Student: Here is the target, a MarR family DNA-binding transcriptional regulator: MDTLGFLIVDSARLLRTAFERRIAQAGLGLTPGEARALLNIAAVDGSRQLDIAARMGVEPMTLCAYLDKLQSLGLIERQQCSLDRRAKRITLTETSEEMIASVRKELNVILVQATEGLSEENNRALRETLAAFNTNLQALSLSQIAQTASDEG

And here is the starting 90-residue minibinder: SSAADEAEAEAYGLMPAMFLYDVDNLREQLRVARDKLEELEARGGEDAEREREYRAFIAQLERALAQRERAVEEYRRRYAAAQERMRRQQ

Folding the sequences together gives this model.
């Protein structure tokens, strides 16, 4: 029997794999990584490049490669911060709306399939329970940061 | 109990699952970096500084990937040994 921790981590991996396969076949002109980058940018439009890389769990140079492609397609703009060249902010263009909708449609197909056979109540409970779980993990992270700062202070 | 949950997690391989996620992520990043370096090299050295940066980045990713792959193999060995011990006790 698989533990809760294993189920969460493995589900994330399987979801990513399914998403990548669909994007590779969708003919949208984006690689799977570029599509994931676009969705992460859309979630936090106007944020710093470093924050987007952290959100995606990739190195800044990896995100830079994704941004080069997205910018070449006219989907994003990079705005240089005058005080720090690495503090560029990333914004969506108006033309990105259609591509974002197309990528979200592919993700939605996967989520519909992954939740097949679950009742409406179980689907809602799954979302609510995971949200609460993540809130508890965020609180744990803040407590660990406070403890580390105290020990160093 | 919390102690029982932690023992079960180790026995069923939570740590290998976390490392496998990291391995997949590092492999993707390595592929992206190699593709980008090829693009830059195809331009005949027009941006030598970026080429050097991507070469260094690739080396960094290769080291990180090797470390993660070793960790996965080590945890696989420990998990297999734990499973065998549990079978003998049944």
């Amino acid at each position: 029997m698989d533990t809760l921790g294993f189920l969460i981590v493995d589900s994330a991996r399987l979801l990513r794999t399914a998403f990548e396969r669909r994007i590779a076949q969708a003919g949208l002109g984006l690689t799977p990584g570029e599509a994931r980058a676009l969705l992460n940018i859309a979630a936090v439009d106007g944020s710093r490049q470093l924050d987007i890389a952290a959100r995606m769990g990739v190195e800044p140079m990896t995100l830079c490669a994704y941004l080069d492609k997205l910018q070449s397609l006219g989907l994003i703009e990079r705005q240089q911060c005058s005080l720090d060249r690495r503090a560029k902010r990333i914004t969506l263009t108006e033309t990105s709306e259609e591509m974002i909708a197309s990528v979200r449609k592919e993700l939605n197909v996967i989520l519909v399939q992954a939740t097949e056979g679950l009742s409406e109540e179980n689907n809602r409970a799954l979302r609510e329970t995971l949200a609460a779980f993540n809130t508890n993990l965020q609180a744990l992270s803040l407590s660990q940061i406070a403890q580390t700062a105290s020990d160093e202070g | 109990s919390s102690a029982a949950d932690e023992a079960e997690a180790e026995a069923y391989g939570l740590m290998p699952a976390m490392f496998l996620y990291d391995v997949d992520n590092l492999r993707e990043q390595l592929r992206v970096a190699r593709d980008k370096l090829e693009e830059l090299e195809a331009r005949g050295g027009e941006d030598a500084e970026r080429e050097r940066e991507y070469r260094a980045f690739i080396a960094q990713l290769e080291r990180a990937l090797a470390q993660r792959e070793r960790a996965v193999e080590e945890y696989r060995r420990r998990y297999a040994a734990a499973q065998e011990r549990m079978r003998r006790q049944q």

Where do they meet?

Tutor: On a mostly helical site. In binder helix 1, Leu14, Ala17, Met18 and Tyr21 cover the target from Gly5 to Arg13, while Asn25, Glu28, Gln29 and Val32 engage its Arg16 and Gly57–Tyr66 stretch. In binder helix 2, Tyr54 and Phe57 rest on target Met61. Binder Lys36 and Arg50 form salt bridges with target Asp68. All structures and binding effects here come from prediction, not measurement.

Student: What does the first step, Q29E with R68K, do?

Tutor: It is predicted to be neutral, so the parent sequence stays. Binder Glu29, shaped like glutamine, keeps the hydrogen bonds to target Thr62 and the Glu59 backbone, though binder Asn25 loses its bond to target Gly57. Binder position 68 makes no steady contact.

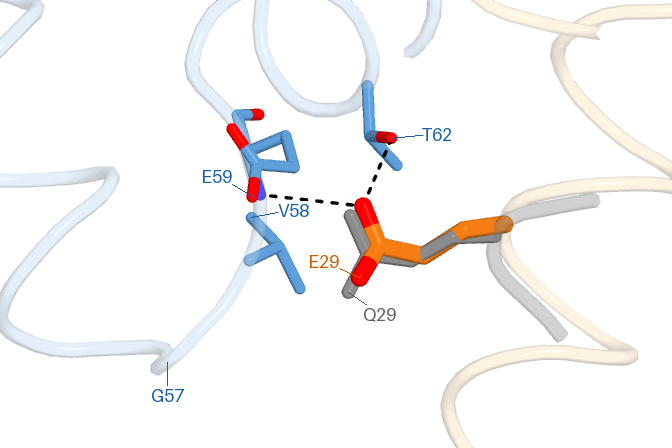
Q29E beside target Val58, Glu59 and Thr62, with the old side chain gray, the new orange and target residues blue. These views use one predicted model apiece and draw its polar contacts as dashes; some don't hold up in repeat predictions, and the text doesn't count them.

Student: And Q89S?

Tutor: Computed binding hardly moves, and the mutation is dropped. Neither side chain engages the target from this end of helix 2.

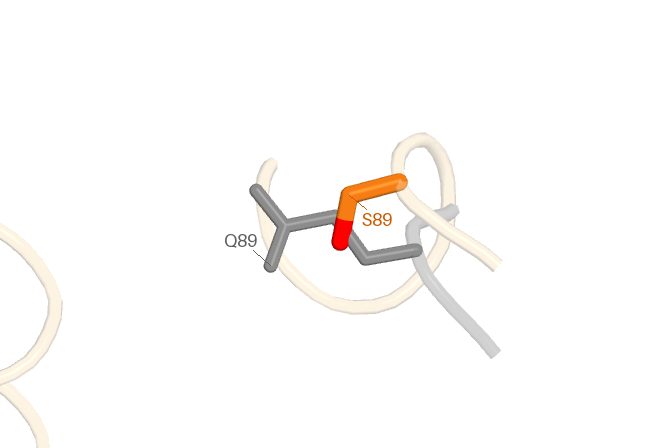
Q89S, with the old binder overlaid on the new pose and no target residue nearby.

Student: What about Y12W with Q29L?

Tutor: The pair is expected to reduce affinity sharply. Binder Tyr12 has no steady contact, whereas Gln29 makes hydrogen bonds that leucine's side chain cannot. That may matter, but the variant cannot be placed reliably, so the cause is uncertain.

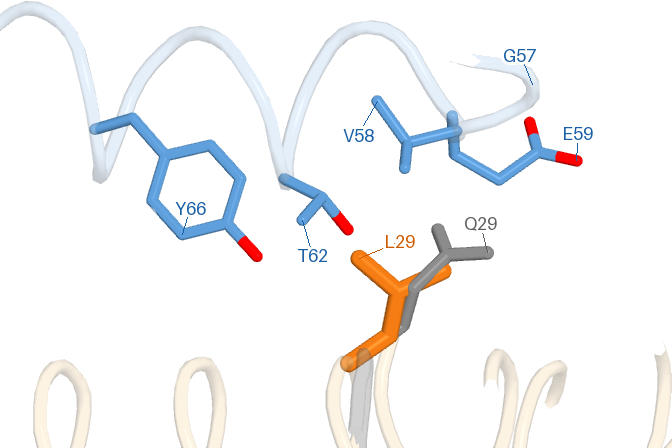
Q29L overlaid on the earlier pose, near target Val58, Glu59 and Thr62.

Student: How do K36F and F57L fare?

Tutor: They come out far behind in the prediction. Binder Phe36 only grazes target Asp68, forfeiting lysine's salt bridge, and the smaller Leu57 keeps target Glu59 but loses Met61. Either loss could contribute.

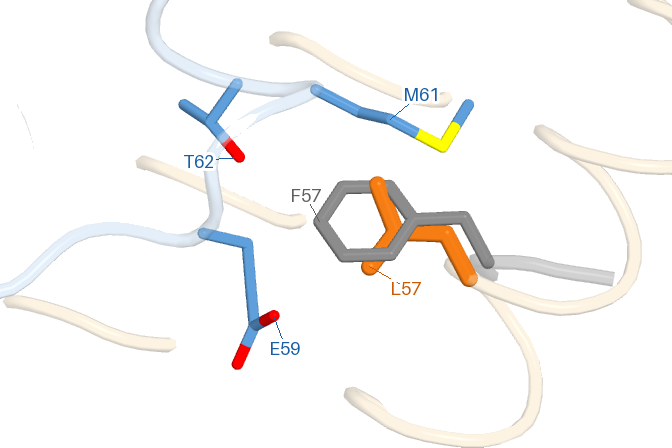
F57L beside target Glu59, Met61 and Thr62.

Student: And E28D with Y54L?

Tutor: Computed binding goes down steeply. Binder Asp28 trades a hydrogen bond to target Tyr66 for salt bridges with target Arg16 and Arg36, near the like-charged Glu20. Binder Leu54 scarcely reaches target Met61, which tyrosine both covers and hydrogen-bonds. The bridges to target Asp68 also disappear.

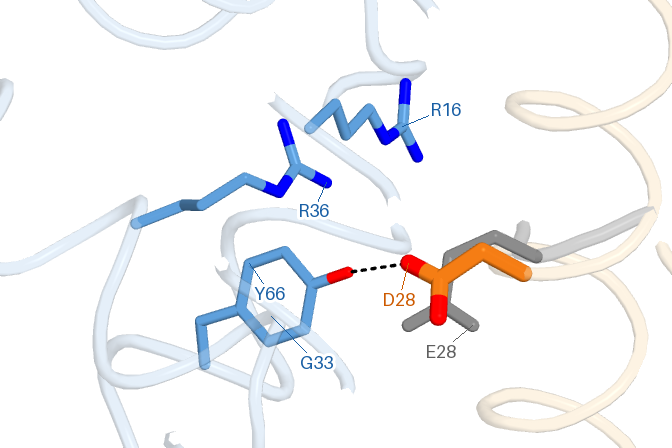
E28D among target Arg16, Arg36 and Tyr66.

Student: What if E28F accompanies F57L?

Tutor: That is predicted to weaken binding greatly. Binder Phe28 lies against target Gly33 and Tyr66 but cannot make glutamate's hydrogen bond. Here Leu57 retains both target Glu59 and Met61, and contacts appear elsewhere, so the size of the drop is unexplained.

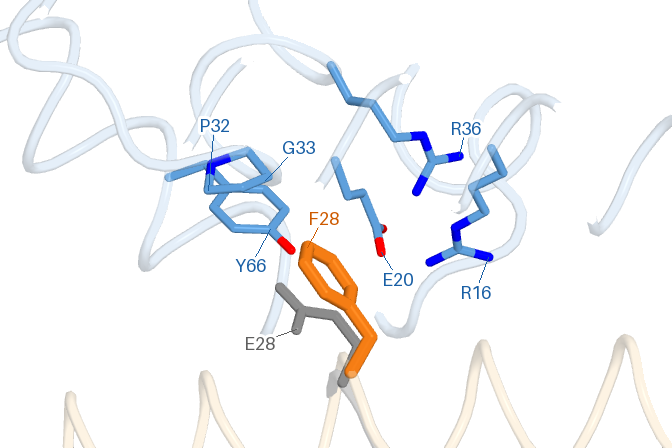
E28F among target Arg16, Gly33, Arg36 and Tyr66.

Student: What about V32A with A48P?

Tutor: This step is expected to enhance affinity and becomes the parent sequence. Binder Ala32 leaves target Thr62 but stays on Tyr66, while binder Asn25 gains packing against target Arg16, and Lys36 against target Ala65. A smaller side chain may let the helix settle closer. Binder position 48 lies outside the interface, but proline could reshape helix 2, so neither mutation earns sole credit.

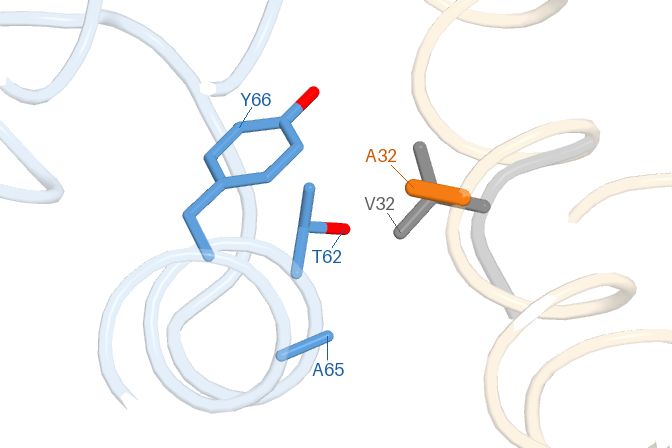
V32A beside target Thr62, Ala65 and Tyr66.

Student: And E28Y on that background?

Tutor: It is predicted to be deleterious. In this parent sequence, binder Glu28 pairs with target Arg16 and Arg36 and hydrogen-bonds to Tyr66, despite nearby Glu20. Tyrosine contacts target Glu20, Pro32, Gly33 and Tyr66 and adds backbone hydrogen bonds, but these apparently cannot replace the charge pairing.

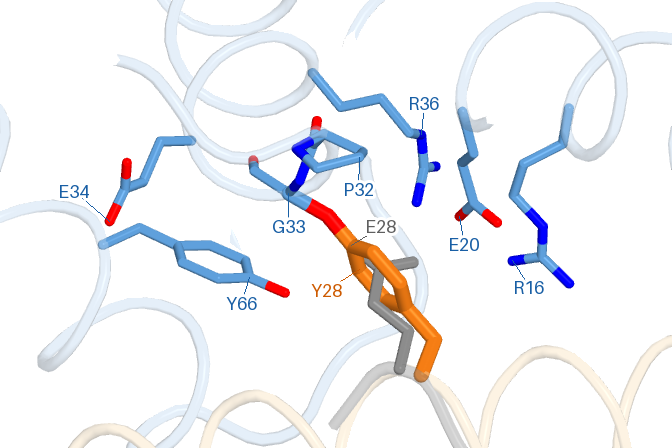
E28Y among target Arg16, Glu20, Pro32, Gly33, Arg36 and Tyr66.

Student: What does A32R do?

Tutor: Computed binding goes far down. No dependable pose emerges, but a long, charged arginine plausibly fits poorly where binder Ala32 meets the ring of target Tyr66.

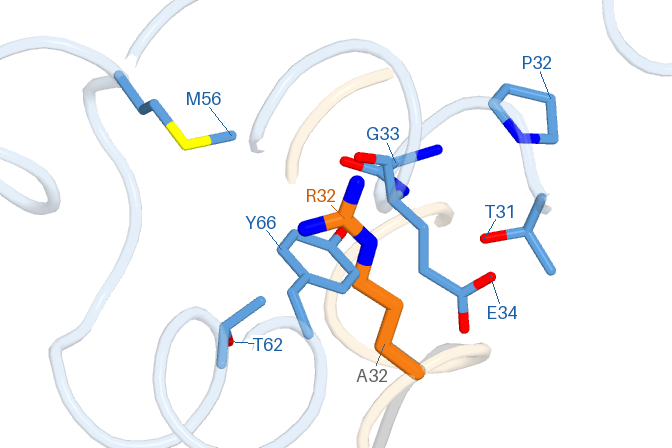
A32R overlaid on the earlier pose, near target Pro32, Thr62 and Tyr66.

Student: How about Y21Q with K36W?

Tutor: Together they are expected to reduce affinity greatly. Binder Gln21 gives up tyrosine's packing against target Ala12 and Arg13. Binder Trp36 still touches target Ala65 and hydrogen-bonds to Asp68, but has no charge for a salt bridge. Binder Asn25 also releases target Arg16. The mutations' shares cannot be separated.

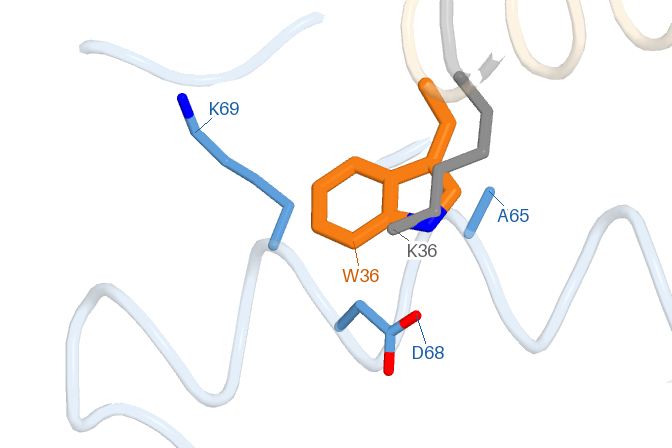
K36W beside target Ala65, Asp68 and Lys69.

Student: And E53Q with I58V?

Tutor: They come out about level in the prediction and are not kept. Binder position 53 only brushes target Met61, charged or not, and position 58 has no steady partner.

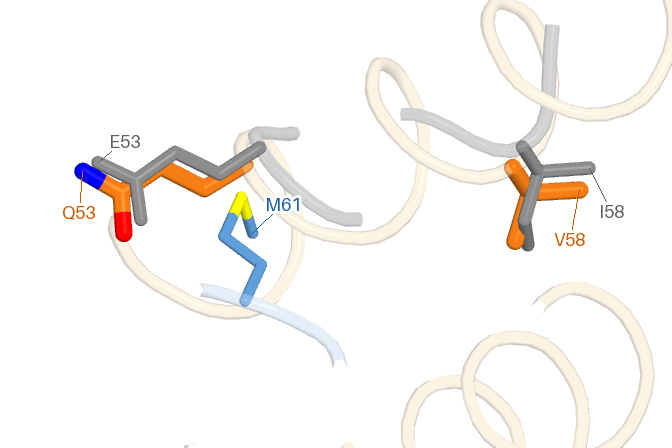
E53Q and I58V with target Met61.

Student: What of E53V with Y54H?

Tutor: That pair is predicted to be strongly deleterious. Replacing binder Tyr54 may disturb its hold on target Met61, and valine is a poor helix former, but without a trustworthy pose both ideas are conjecture.

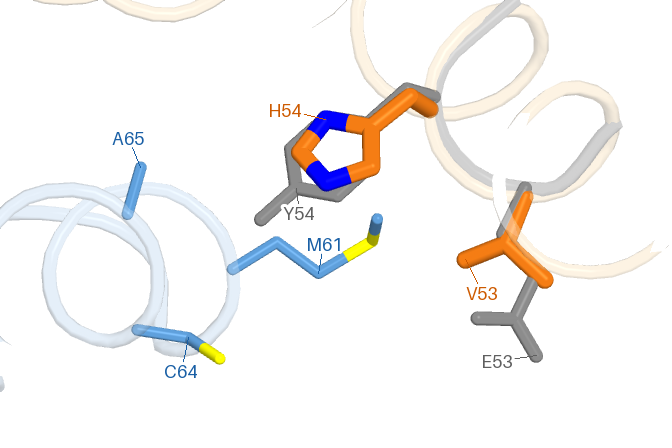
E53V and Y54H overlaid on the earlier pose, near target Met61, Cys64 and Ala65.

Student: And Y54H with F57W?

Tutor: This comes out far behind in the prediction. Binder His54 touches target Met61 without tyrosine's backbone hydrogen bond, and the bulkier Trp57 shifts from target Glu59 to Thr62 while keeping Met61. Binder Glu28 loses its bond to target Tyr66, and Lys36 its packing against target Ala65, suggesting a wider disturbance.

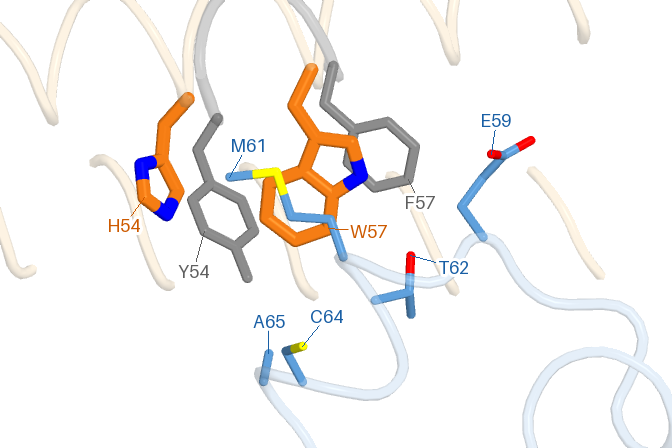
Y54H and F57W around target Glu59, Met61 and Thr62.

Student: What does N25S do?

Tutor: It is predicted to be neutral, leaving the parent sequence unchanged. Binder Asn25 hydrogen-bonds to target Arg16 and the Gly57 backbone, while the shorter serine hardly reaches either. Those bonds seem dispensable.

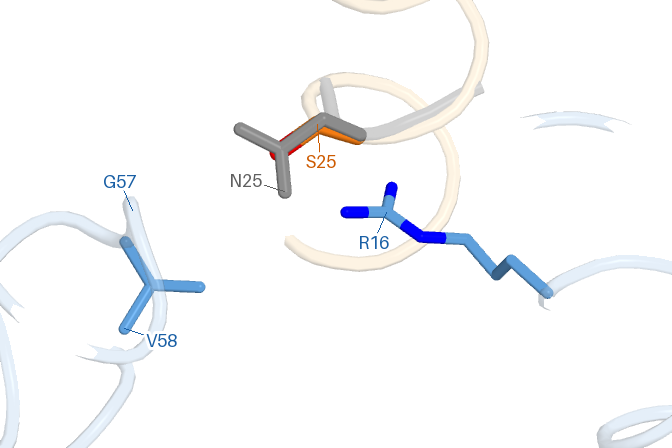
N25S beside target Arg16, Gly57 and Val58.

Student: And P16F?

Tutor: It is predicted to strengthen binding and joins the parent sequence. Binder Pro16 has no steady contact, whereas Phe16 rests against target Phe6. Binder Glu10 gains hydrogen bonds to the backbone of target Leu4 and Gly5, and Tyr21 reaches target Arg16. Aromatic packing probably helps, and removing proline may also steady helix 1.

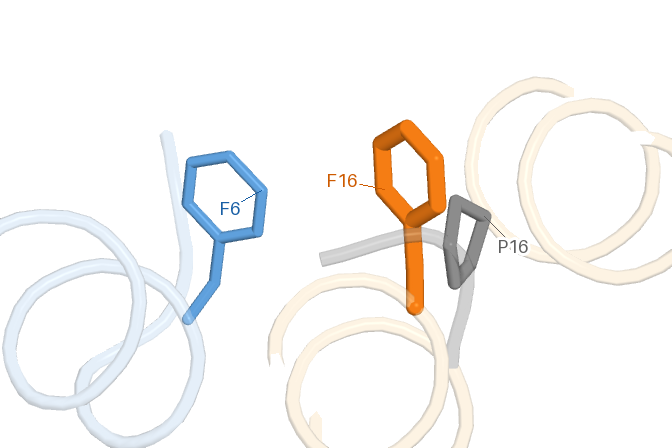
P16F beside target Phe6.

Student: What about A32P?

Tutor: Computed binding is essentially unchanged, so alanine stays. Binder Pro32 is compact and still meets target Tyr66. Binder Lys36 leaves target Ala65, Arg50 loses its salt bridge and Tyr54 its hydrogen bond, apparently at little net cost.

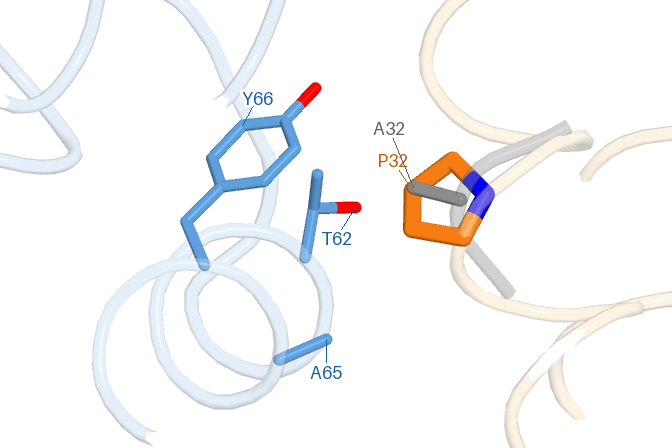
A32P beside target Thr62, Ala65 and Tyr66.

Student: How do E28F and A32Q fare?

Tutor: They are predicted to weaken binding. Binder Phe28 lies against target Glu20, Pro32 and Gly33, losing the hydrogen bond glutamate now makes to the Gly33 backbone. The larger Gln32 adds a hydrogen bond to target Tyr66, but binder Lys36 loses target Ala65 and Asp68. Extra bulk at either position might displace the helix.

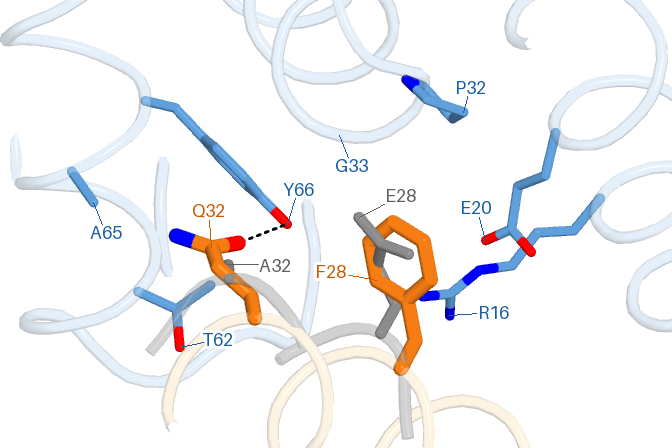
E28F and A32Q among target Glu20, Pro32, Gly33 and Tyr66.

Student: And P48A with Y54F?

Tutor: The step is predicted to be neutral and is not kept. Binder Phe54 still covers target Met61 without the hydrogen bond, suggesting that the ring matters more than the hydroxyl. Binder position 48 remains out of contact, and its proline looks unnecessary.

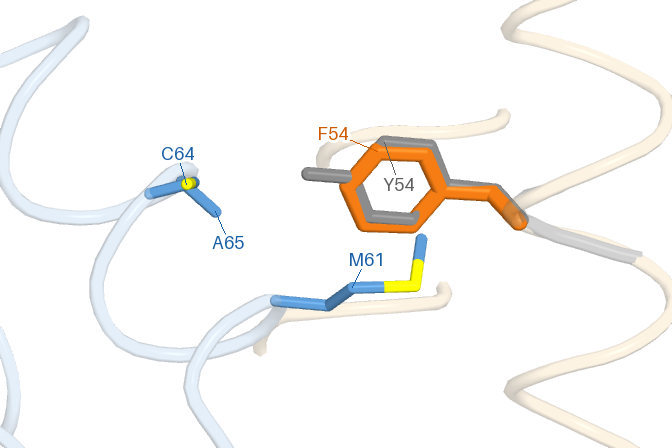
Y54F beside target Met61, Cys64 and Ala65.

Student: Which design is best overall?

Tutor: The one carrying P16F, V32A and A48P, which comes out far ahead of the start in the prediction, with a confidently modelled interface: SSAADEAEAEAYGLMFAMFLYDVDNLREQLRAARDKLEELEARGGEDPEREREYRAFIAQLERALAQRERAVEEYRRRYAAAQERMRRQQ

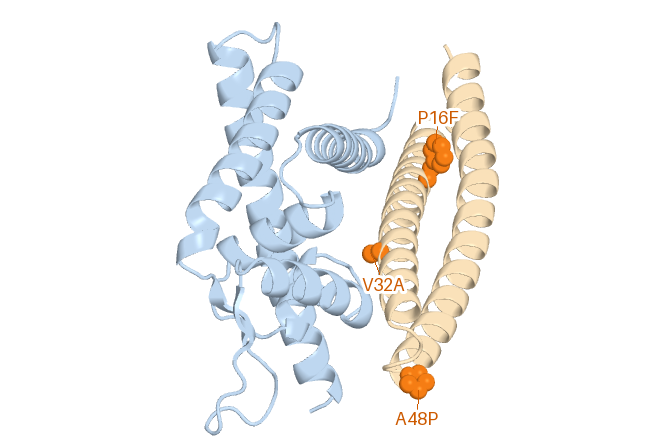
The final complex, with the target pale blue, the binder pale orange and the mutated side chains as orange spheres.

Student: So what does this target want from a binder?

Tutor: The predictions favor nonpolar cover for target Phe6 and Val9, supplied by binder Phe16, Ala17 and Met18, with Tyr21 alongside. Polar contacts flank this patch in the final model: binder Glu10, Tyr79 and Gln83 hydrogen-bond to the target's N-terminal residues, and Asp24 pairs with target Arg13.

They also favor glutamate at binder position 28 and a compact residue at 32, against target Tyr66. On the weaker evidence of paired mutations, they prefer glutamine or glutamate at 29, lysine at 36 facing target Asp68, and six-membered aromatic rings around target Met61: tyrosine or phenylalanine at binder 54, and phenylalanine at 57.

They disfavor aromatics at binder 28, long side chains at 32 and, again only in pairs, aromatics at 36, leucine or histidine at 54, and leucine or tryptophan at 57.